Student: The target is a histidine kinase from Thermophagus xiamenensis, possibly just one domain of it.

Target sequence: MSIQKSDDAPETIIKLSDLMRFVLTETQAQFIPLNKEIECINQYIDLQAMRLPKKTVVDFKVKGDVEQQIIAPLMLLPFVENAFKHGVSTHVESKILIHLDVKRDWLLFHAENKKEHQTIKKSTRIGLSNVVRRLELTYPQKHNLKIDESGNTFKVDLKINLS

Starting minibinder: MDKEKELIELQMETFDDMLQNLGFFLTEDLGMSPDEALKIVGKIEREAYKAFAKEFGSSFDEDYYKRDYKSLKKRFKKEVKKLK

Predicted structure:
């Protein structure tokens, strides 16, 4: 029996539903394995790849000792989402950088996108203010967040002591 | 405590924002009809409400969560109307 794969929409909907259920499970915990947050980021990137113009390149890299680290849930994914929301263009080549590097108990996270004025019509009410507040509550004096919006590049550099 | 309750509320708001973005992704990027997207978003939201209530127990502020979700749903419905 040969079945032609001709409809990506149902498969995509299943993947999106699975991602949201995975995110829901993470949201119920105070801390999760860092690998679970990274897996969530991977799934998000895979979903975005289905709609990205061929001119958009995603550079996702993970380095260092991630296996035994824990993190509060959804501390990184909002920054990843922000990079995709503002960094995809149908007109020019663009690159989205998502880099994680773990050195001992320190997580170094970098997200970068070229500022593209694609659309503002679907902005979320949460933006980055919620995650900034959660960093303050969960990692007081154990984090540094730098957001650079100067020029035509949006850059996030986040350092968290995970111990 | 107030700090723990605030953190739980912020985590739930983060989830709800991602859920709203899912709804827009379904309609804007995948071409799904608004009615079908609302059914999917609503189903996930009902599951989330039950899970949050069960997991967070006394720290779960049902009134806050309902107000937050009501606002999210209102905004999504407004955007869906624009697509018609």

Every structure and effect on binding here comes from computation, not experiment.

The first round swaps binder M18, on helix 1 against target V23, L74 and L77, and binder I44, on helix 2 against target M20. Rate M18T with I44F: helps, hurts, or neutral?

Tutor: Helps, by prediction, so this becomes the incumbent. T18 gives up those hydrophobic contacts but hydrogen-bonds to target E81, while F44 spreads across target S17, M20 and R21. Either the polar pairing or the broader coverage could be responsible.

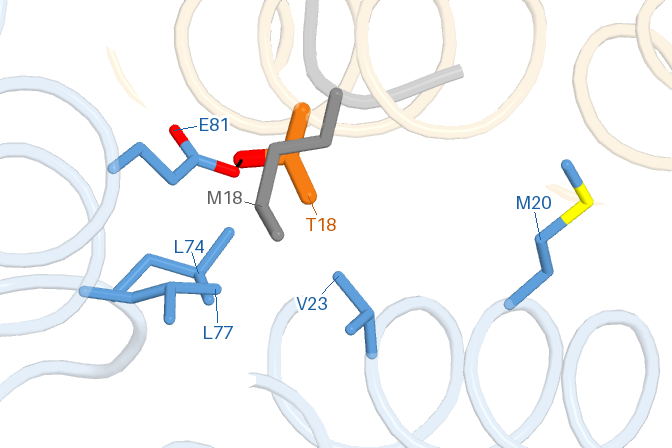
M18T near target V23, L74, L77 and E81, with the old side chain gray, the new one orange and target residues blue. The close-ups each come from a single predicted structure, whose polar contacts are dashed; the description keeps to bonds found in a majority of the models.

Student: On helix 1, binder E6 salt-bridges target R133, F15 touches target V23 and L24, and L22 touches target L16, L19, M20 and Y44. Do E6L, F15Y and L22V strengthen binding?

Tutor: No, predicted binding about matches the incumbent, which stays. L6 loses the bridge and V22 keeps only target L16 and M20, while Y15 adds target M20. Gains and losses may cancel.

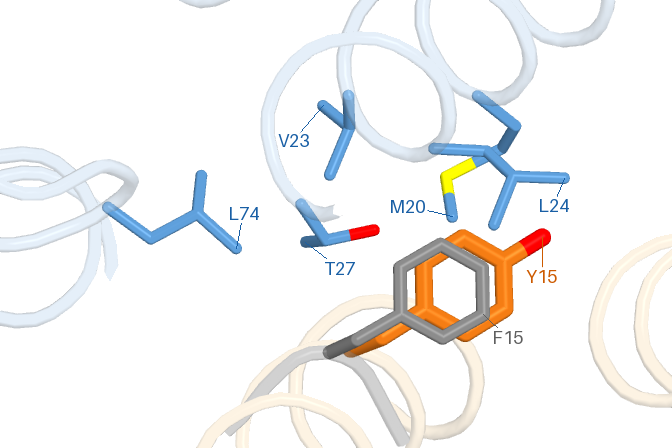
F15Y beside target M20, V23 and L24.

Student: I'm worried T14K, F15M, T18H and L30N might wreck binding. Binder T14 meets target L74, F15 target V23 and L24, T18 target E81, and L30 target I3, T12 and I13. Should I be?

Tutor: Yes, the prediction is far worse, with no reliable pose. Larger residues at binder 14 and 18 may crowd the interface, but no culprit is identifiable.

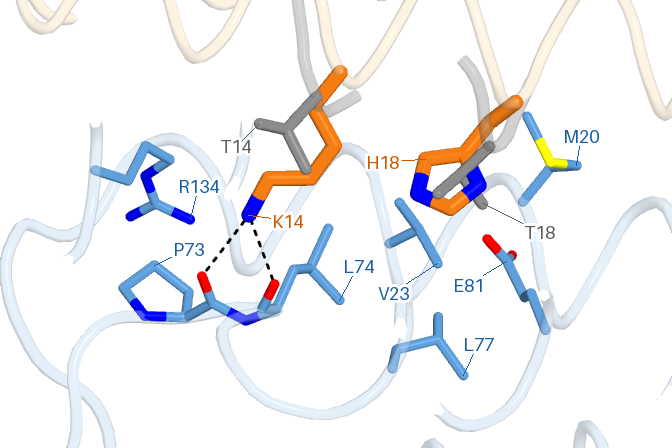
T18H and T14K near target L74, L77 and E81.

Student: Binder L7 touches target R134 and L137, Q11 hydrogen-bonds to target R134 and the T27 and A29 backbone, L19 touches target M20, and D29 salt-bridges target R51. Rate L7I, Q11K, L19F and D29Q.

Tutor: They help in the model and carry forward. I7 keeps target L137, K11 the backbone bonds, and F19 target M20. Q29 rests on target R51 without a bridge, and binder F25 gains target Q48. These contacts don't clearly explain the gain.

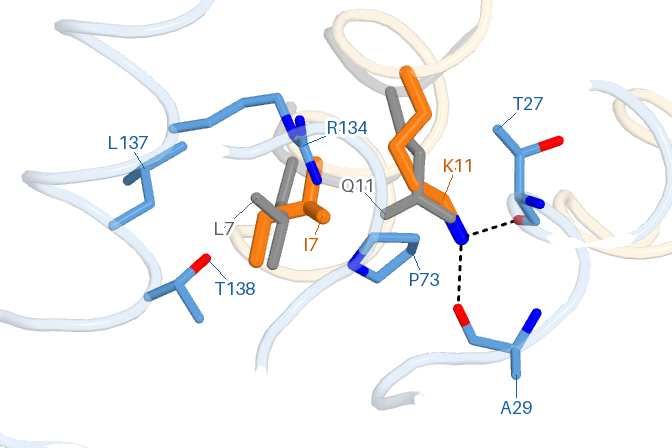
Q11K and L7I near target T27, A29, R134 and L137.

Student: Do K3R, E6K, V41P and F44L beat that incumbent? Binder K3 bonds to the target's L137 backbone and E6 to its R133; on helix 2, V41 touches target M20, and F44 target S17, M20 and R21.

Tutor: No, predicted binding weakens greatly, and no dependable pose emerges. Proline may disrupt helix 2, and K6 would put a positive charge near target R133.

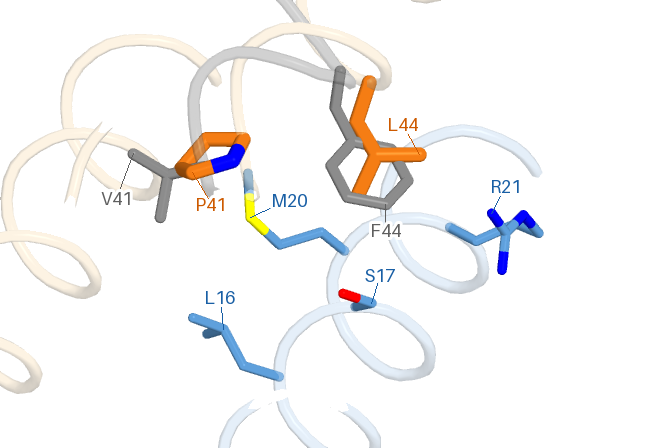
F44L and V41P near target S17, M20 and R21.

Student: Should I fear E6Y and Q29N? Binder E6 pairs with target R133, and Q29 lies against target R51.

Tutor: No, they seem to leave modelled binding alone, and the incumbent stays. Y6 hydrogen-bonds to target R133 and N29 still meets target R51, so the salt bridge looks replaceable.

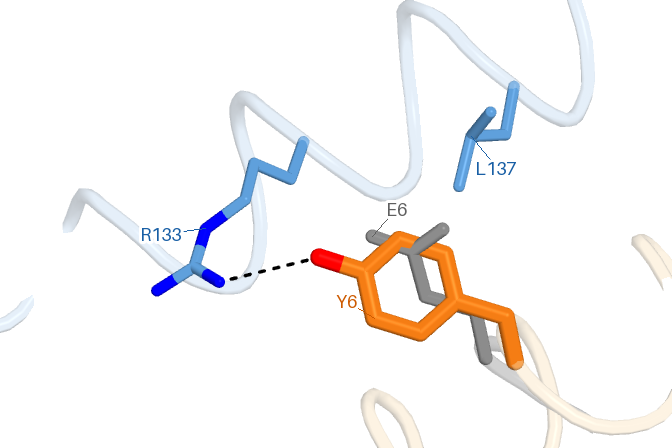
E6Y beside target R133 and L137.

Student: Rate T18S and F25I. Binder T18 bonds to and rests against target E81; F25, farther along helix 1, contacts target T12, L47, Q48 and R51.

Tutor: They hurt badly in the prediction. S18 keeps the hydrogen bond but loses the packing, and I25 reaches only target L47. Losing the ring's broad coverage is a plausible cause, though threonine's methyl may matter too.

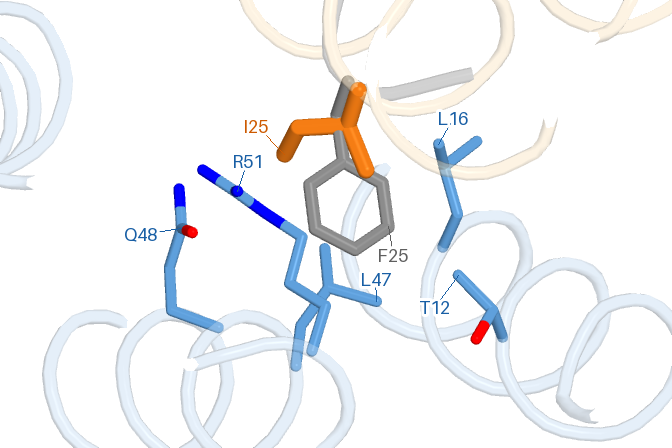
F25I among target T12, L47, Q48 and R51.

Student: Binder D17 grazes target N130, L22 sits among target L16, L19, M20 and Y44, and V41 meets target M20. Do D17N, L22D and V41A tighten binding?

Tutor: No, it is predicted to be much weaker, without a trustworthy pose. I suspect D22, since burying a charge among hydrophobic side chains is costly.

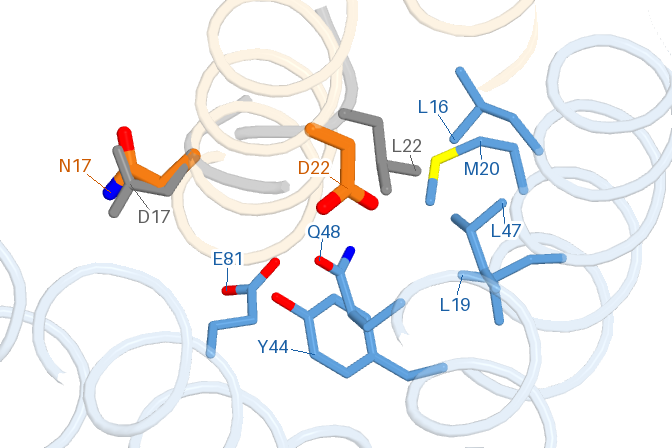
L22D and D17N near target L16, L19, M20 and Y44.

Student: F15V, A51N and E79M worry me. Binder F15 covers target V23 and L24, A51 on helix 2 meets target Q28, and E79 on helix 3 has no lasting contact. Will binding suffer?

Tutor: No, the model expects it to improve, giving a new incumbent. V15 touches target V23 and T27, and binder F19 gains target V23 and L24. N51 keeps target Q28; M79 stays clear. Perhaps the smaller valine makes room for the neighbouring ring, though no swap is isolated.

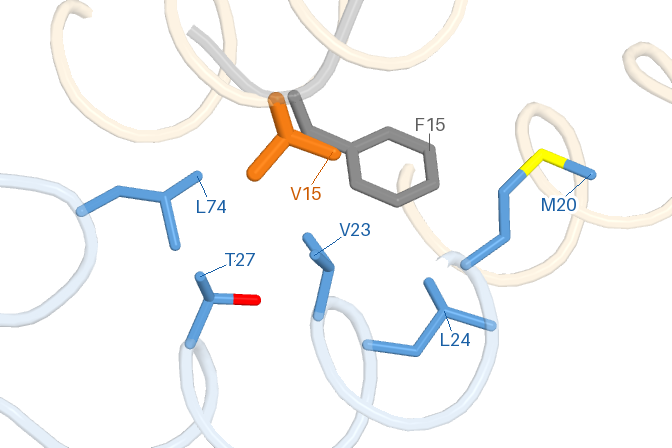
F15V beside target V23, L24 and T27.

Student: Rate E6N, I7V, E13K and E47S. Binder E6 bridges to target R133, I7 touches target L137, E13 hydrogen-bonds to target N130, and E47 lies on target L24.

Tutor: They hurt predicted binding. V7 and S47 keep their partners, but N6 only brushes target L137 and K13 loses the hydrogen bond. The bridge was dispensable earlier, so the lost bond or extra positive charge near the target's arginines may matter more.

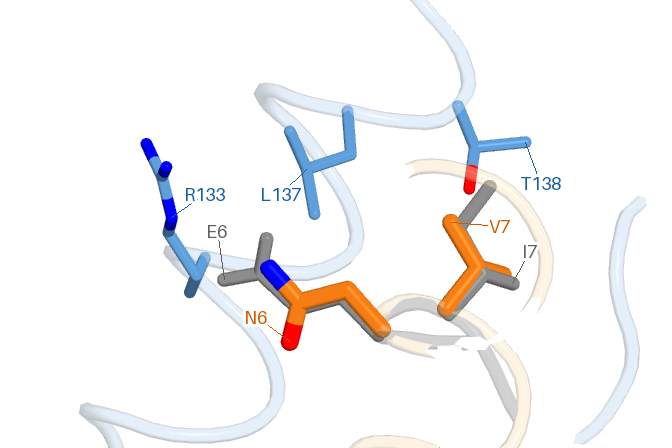
I7V and E6N near target R133 and L137.

Student: Do K3Q and K82Q bring stronger binding? Binder K3 bonds to the target's L137 backbone; K82, on helix 3, makes no steady contact.

Tutor: No, computed binding is about level, so the incumbent stands. Q3 still touches target L137 without the bond, which appears optional, and Q82 stays away.

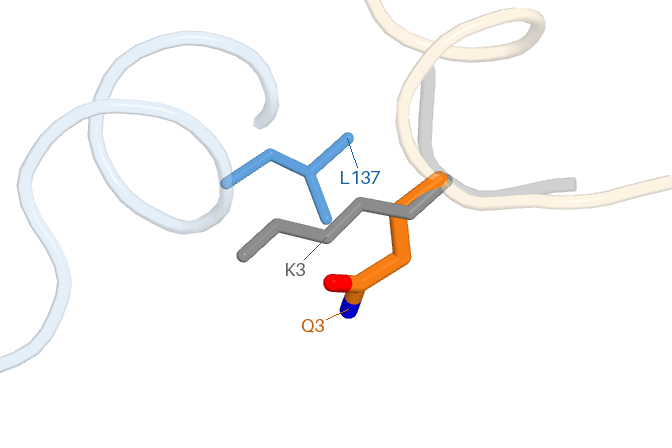
K3Q beside target L137.

Student: Should E4N, N51H and K82N worry me? Binder E4 skims target Q30, N51 meets target Q28, and K82 is off the interface.

Tutor: Yes, binding is predicted to worsen. N4 loses its faint contact, H51 keeps target Q28, and N82 stays clear. That leaves the decline largely unexplained.

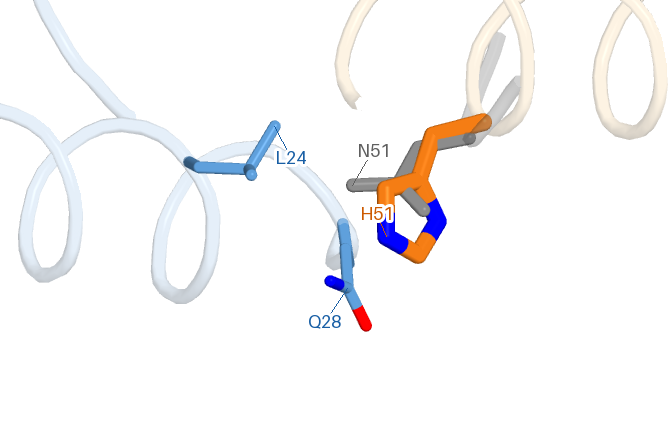
N51H beside target L24 and Q28.

Student: Binder L10 lies across target N130, R133 and R134, E13 bonds to target N130, and F19 covers target M20, V23 and L24. Rate L10R, E13H and F19Y.

Tutor: They hurt greatly in the model, and the binder shifts. R10 moves to target Q30, L137 and T138, H13 to target R133 and R134, and Y19 bonds to the target's M20 and L24 backbone. Repulsion between R10 and the target's arginines could drive the move.

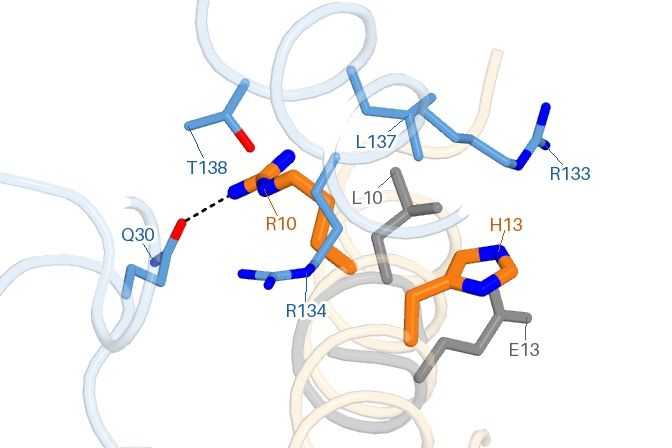
L10R and E13H near target Q30, R133 and R134, with the old binder laid onto the new pose.

Student: Do E6D, Q29R and L30I improve on the incumbent? Binder E6 pairs with target R133, Q29 touches target R51, and L30 target T12 and I13.

Tutor: No, predicted binding is much the same, and they aren't kept. D6 loses the bridge, R29 gains a backbone hydrogen bond with target R51, and I30 retains target T12. These outlying positions seem fairly forgiving.

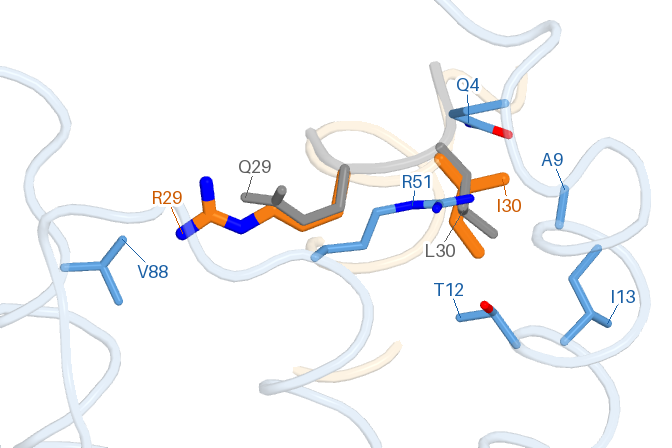
L30I and Q29R near target T12, I13 and R51.

Student: Might F19A and I40E wreck things? Binder F19 covers target M20, V23 and L24, while I40 on helix 2 grazes target I13, S17 and M20.

Tutor: Yes, a large drop is predicted. A19 has no lasting contact, and E40 only grazes target I13 and M20. Probably the hydrophobic patch is left underfilled, with a charge beside it.

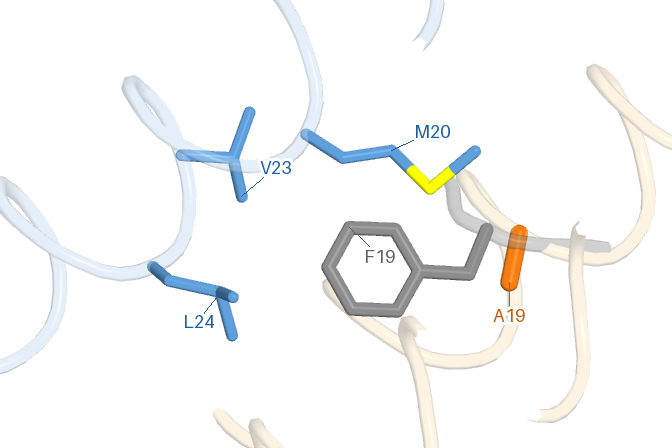
F19A beside target M20, V23 and L24.

Student: Rate L10V, L30A, N51L and L83Y. Binder L10 touches target N130, R133 and R134, L30 target T12 and I13, and N51 target Q28; L83 on helix 3 has no steady partner.

Tutor: They hurt severely, by prediction. V10 keeps its partners, A30 loses target T12, L51 adds target L24, and Y83 brushes target K85. Smaller side chains may fit less snugly, but such modest contact changes hardly explain the drop.

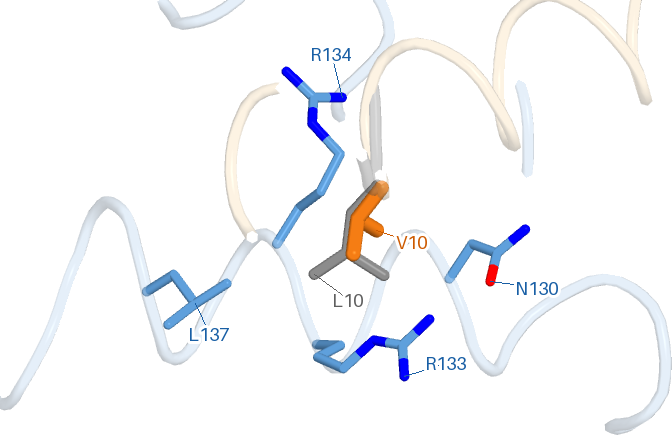
L10V beside target N130, R133 and R134.

Student: Binder K11 bonds to the target's T27 and A29 backbone, E13 bonds to target N130, F19 covers target M20, V23 and L24, and F52 grazes target T27. Do K11R, E13F, F19E and F52W strengthen binding?

Tutor: No, modelled binding weakens sharply. R11 loses the bond to target A29, F13 only brushes target N130, E19 keeps just target M20, and W52 loses touch. Fewer hydrogen bonds and a charge on the hydrophobic patch could both contribute.

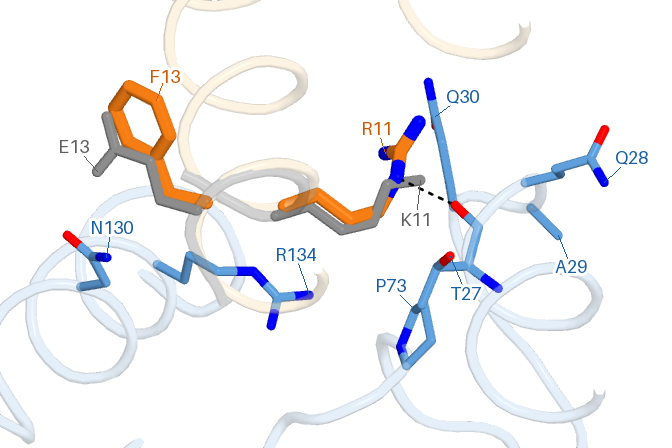
K11R and E13F near target T27, A29 and N130.

Student: Should I worry about F19L, L22I and M79R? Binder F19 spans target M20, V23 and L24, L22 meets target L16, L19, M20 and Y44, and M79 has no steady contact.

Tutor: Yes, the prediction is far worse. Binder L19 reaches only target M20, I22 loses target Y44, and R79 stays clear. Valine at binder 22 was tolerated earlier, so I suspect the missing ring at 19.

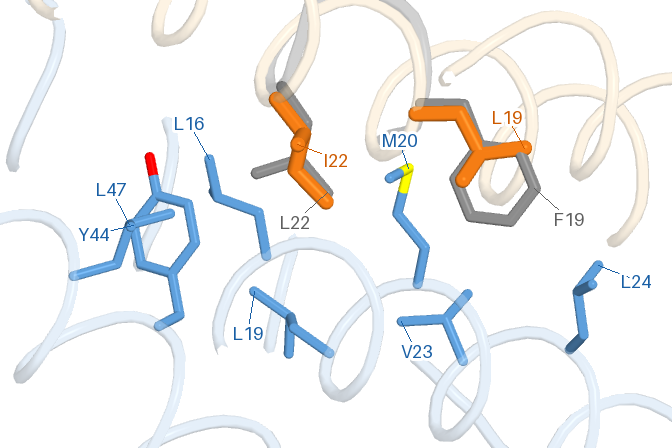
L22I and F19L near target M20, V23, L24 and Y44.

Student: Which design comes out best, and what does this target want?

Tutor: The incumbent from round nine, predicted to bind far better than the start, with a confidently modelled interface. It carries L7I, Q11K, F15V, M18T, L19F, D29Q, I44F, A51N and E79M.

Final sequence: MDKEKEIIELKMETVDDTFQNLGFFLTEQLGMSPDEALKIVGKFEREAYKNFAKEFGSSFDEDYYKRDYKSLKKRFKKMVKKLK

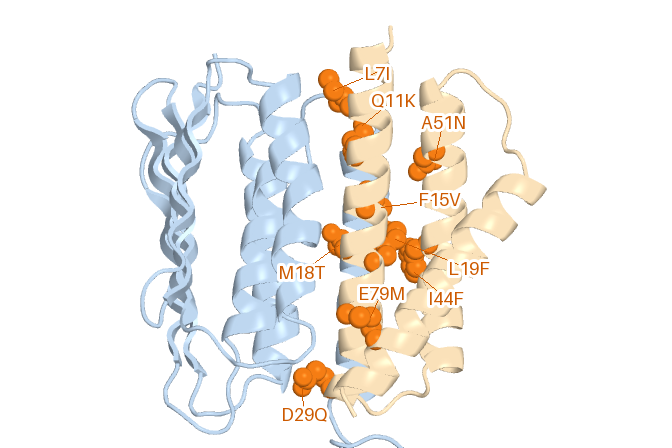
The whole final complex, target pale blue and binder pale orange, with side chains that differ from the start as orange spheres.

Tutor: Swaps came in groups, so individual roles are inferred. The predictions favor hydrophobic coverage of target L16, M20, V23 and L24: phenylalanine at binder 19 beside a small V15, leucine at 22, and phenylalanine at 44. They also favor binder F25 reaching toward target L47, Q48 and R51, and binder L10 against target R133 and R134.

Around these, they favor polar partners: binder T18 for target E81, K11 for the target's T27 and A29 backbone, and E13 for target N130. Binder 3, 6 and 29 allow more variety.

They disfavor shrinking binder 19 or 25, putting charge at 19 or 22, placing arginine at 10, and introducing proline into helix 2.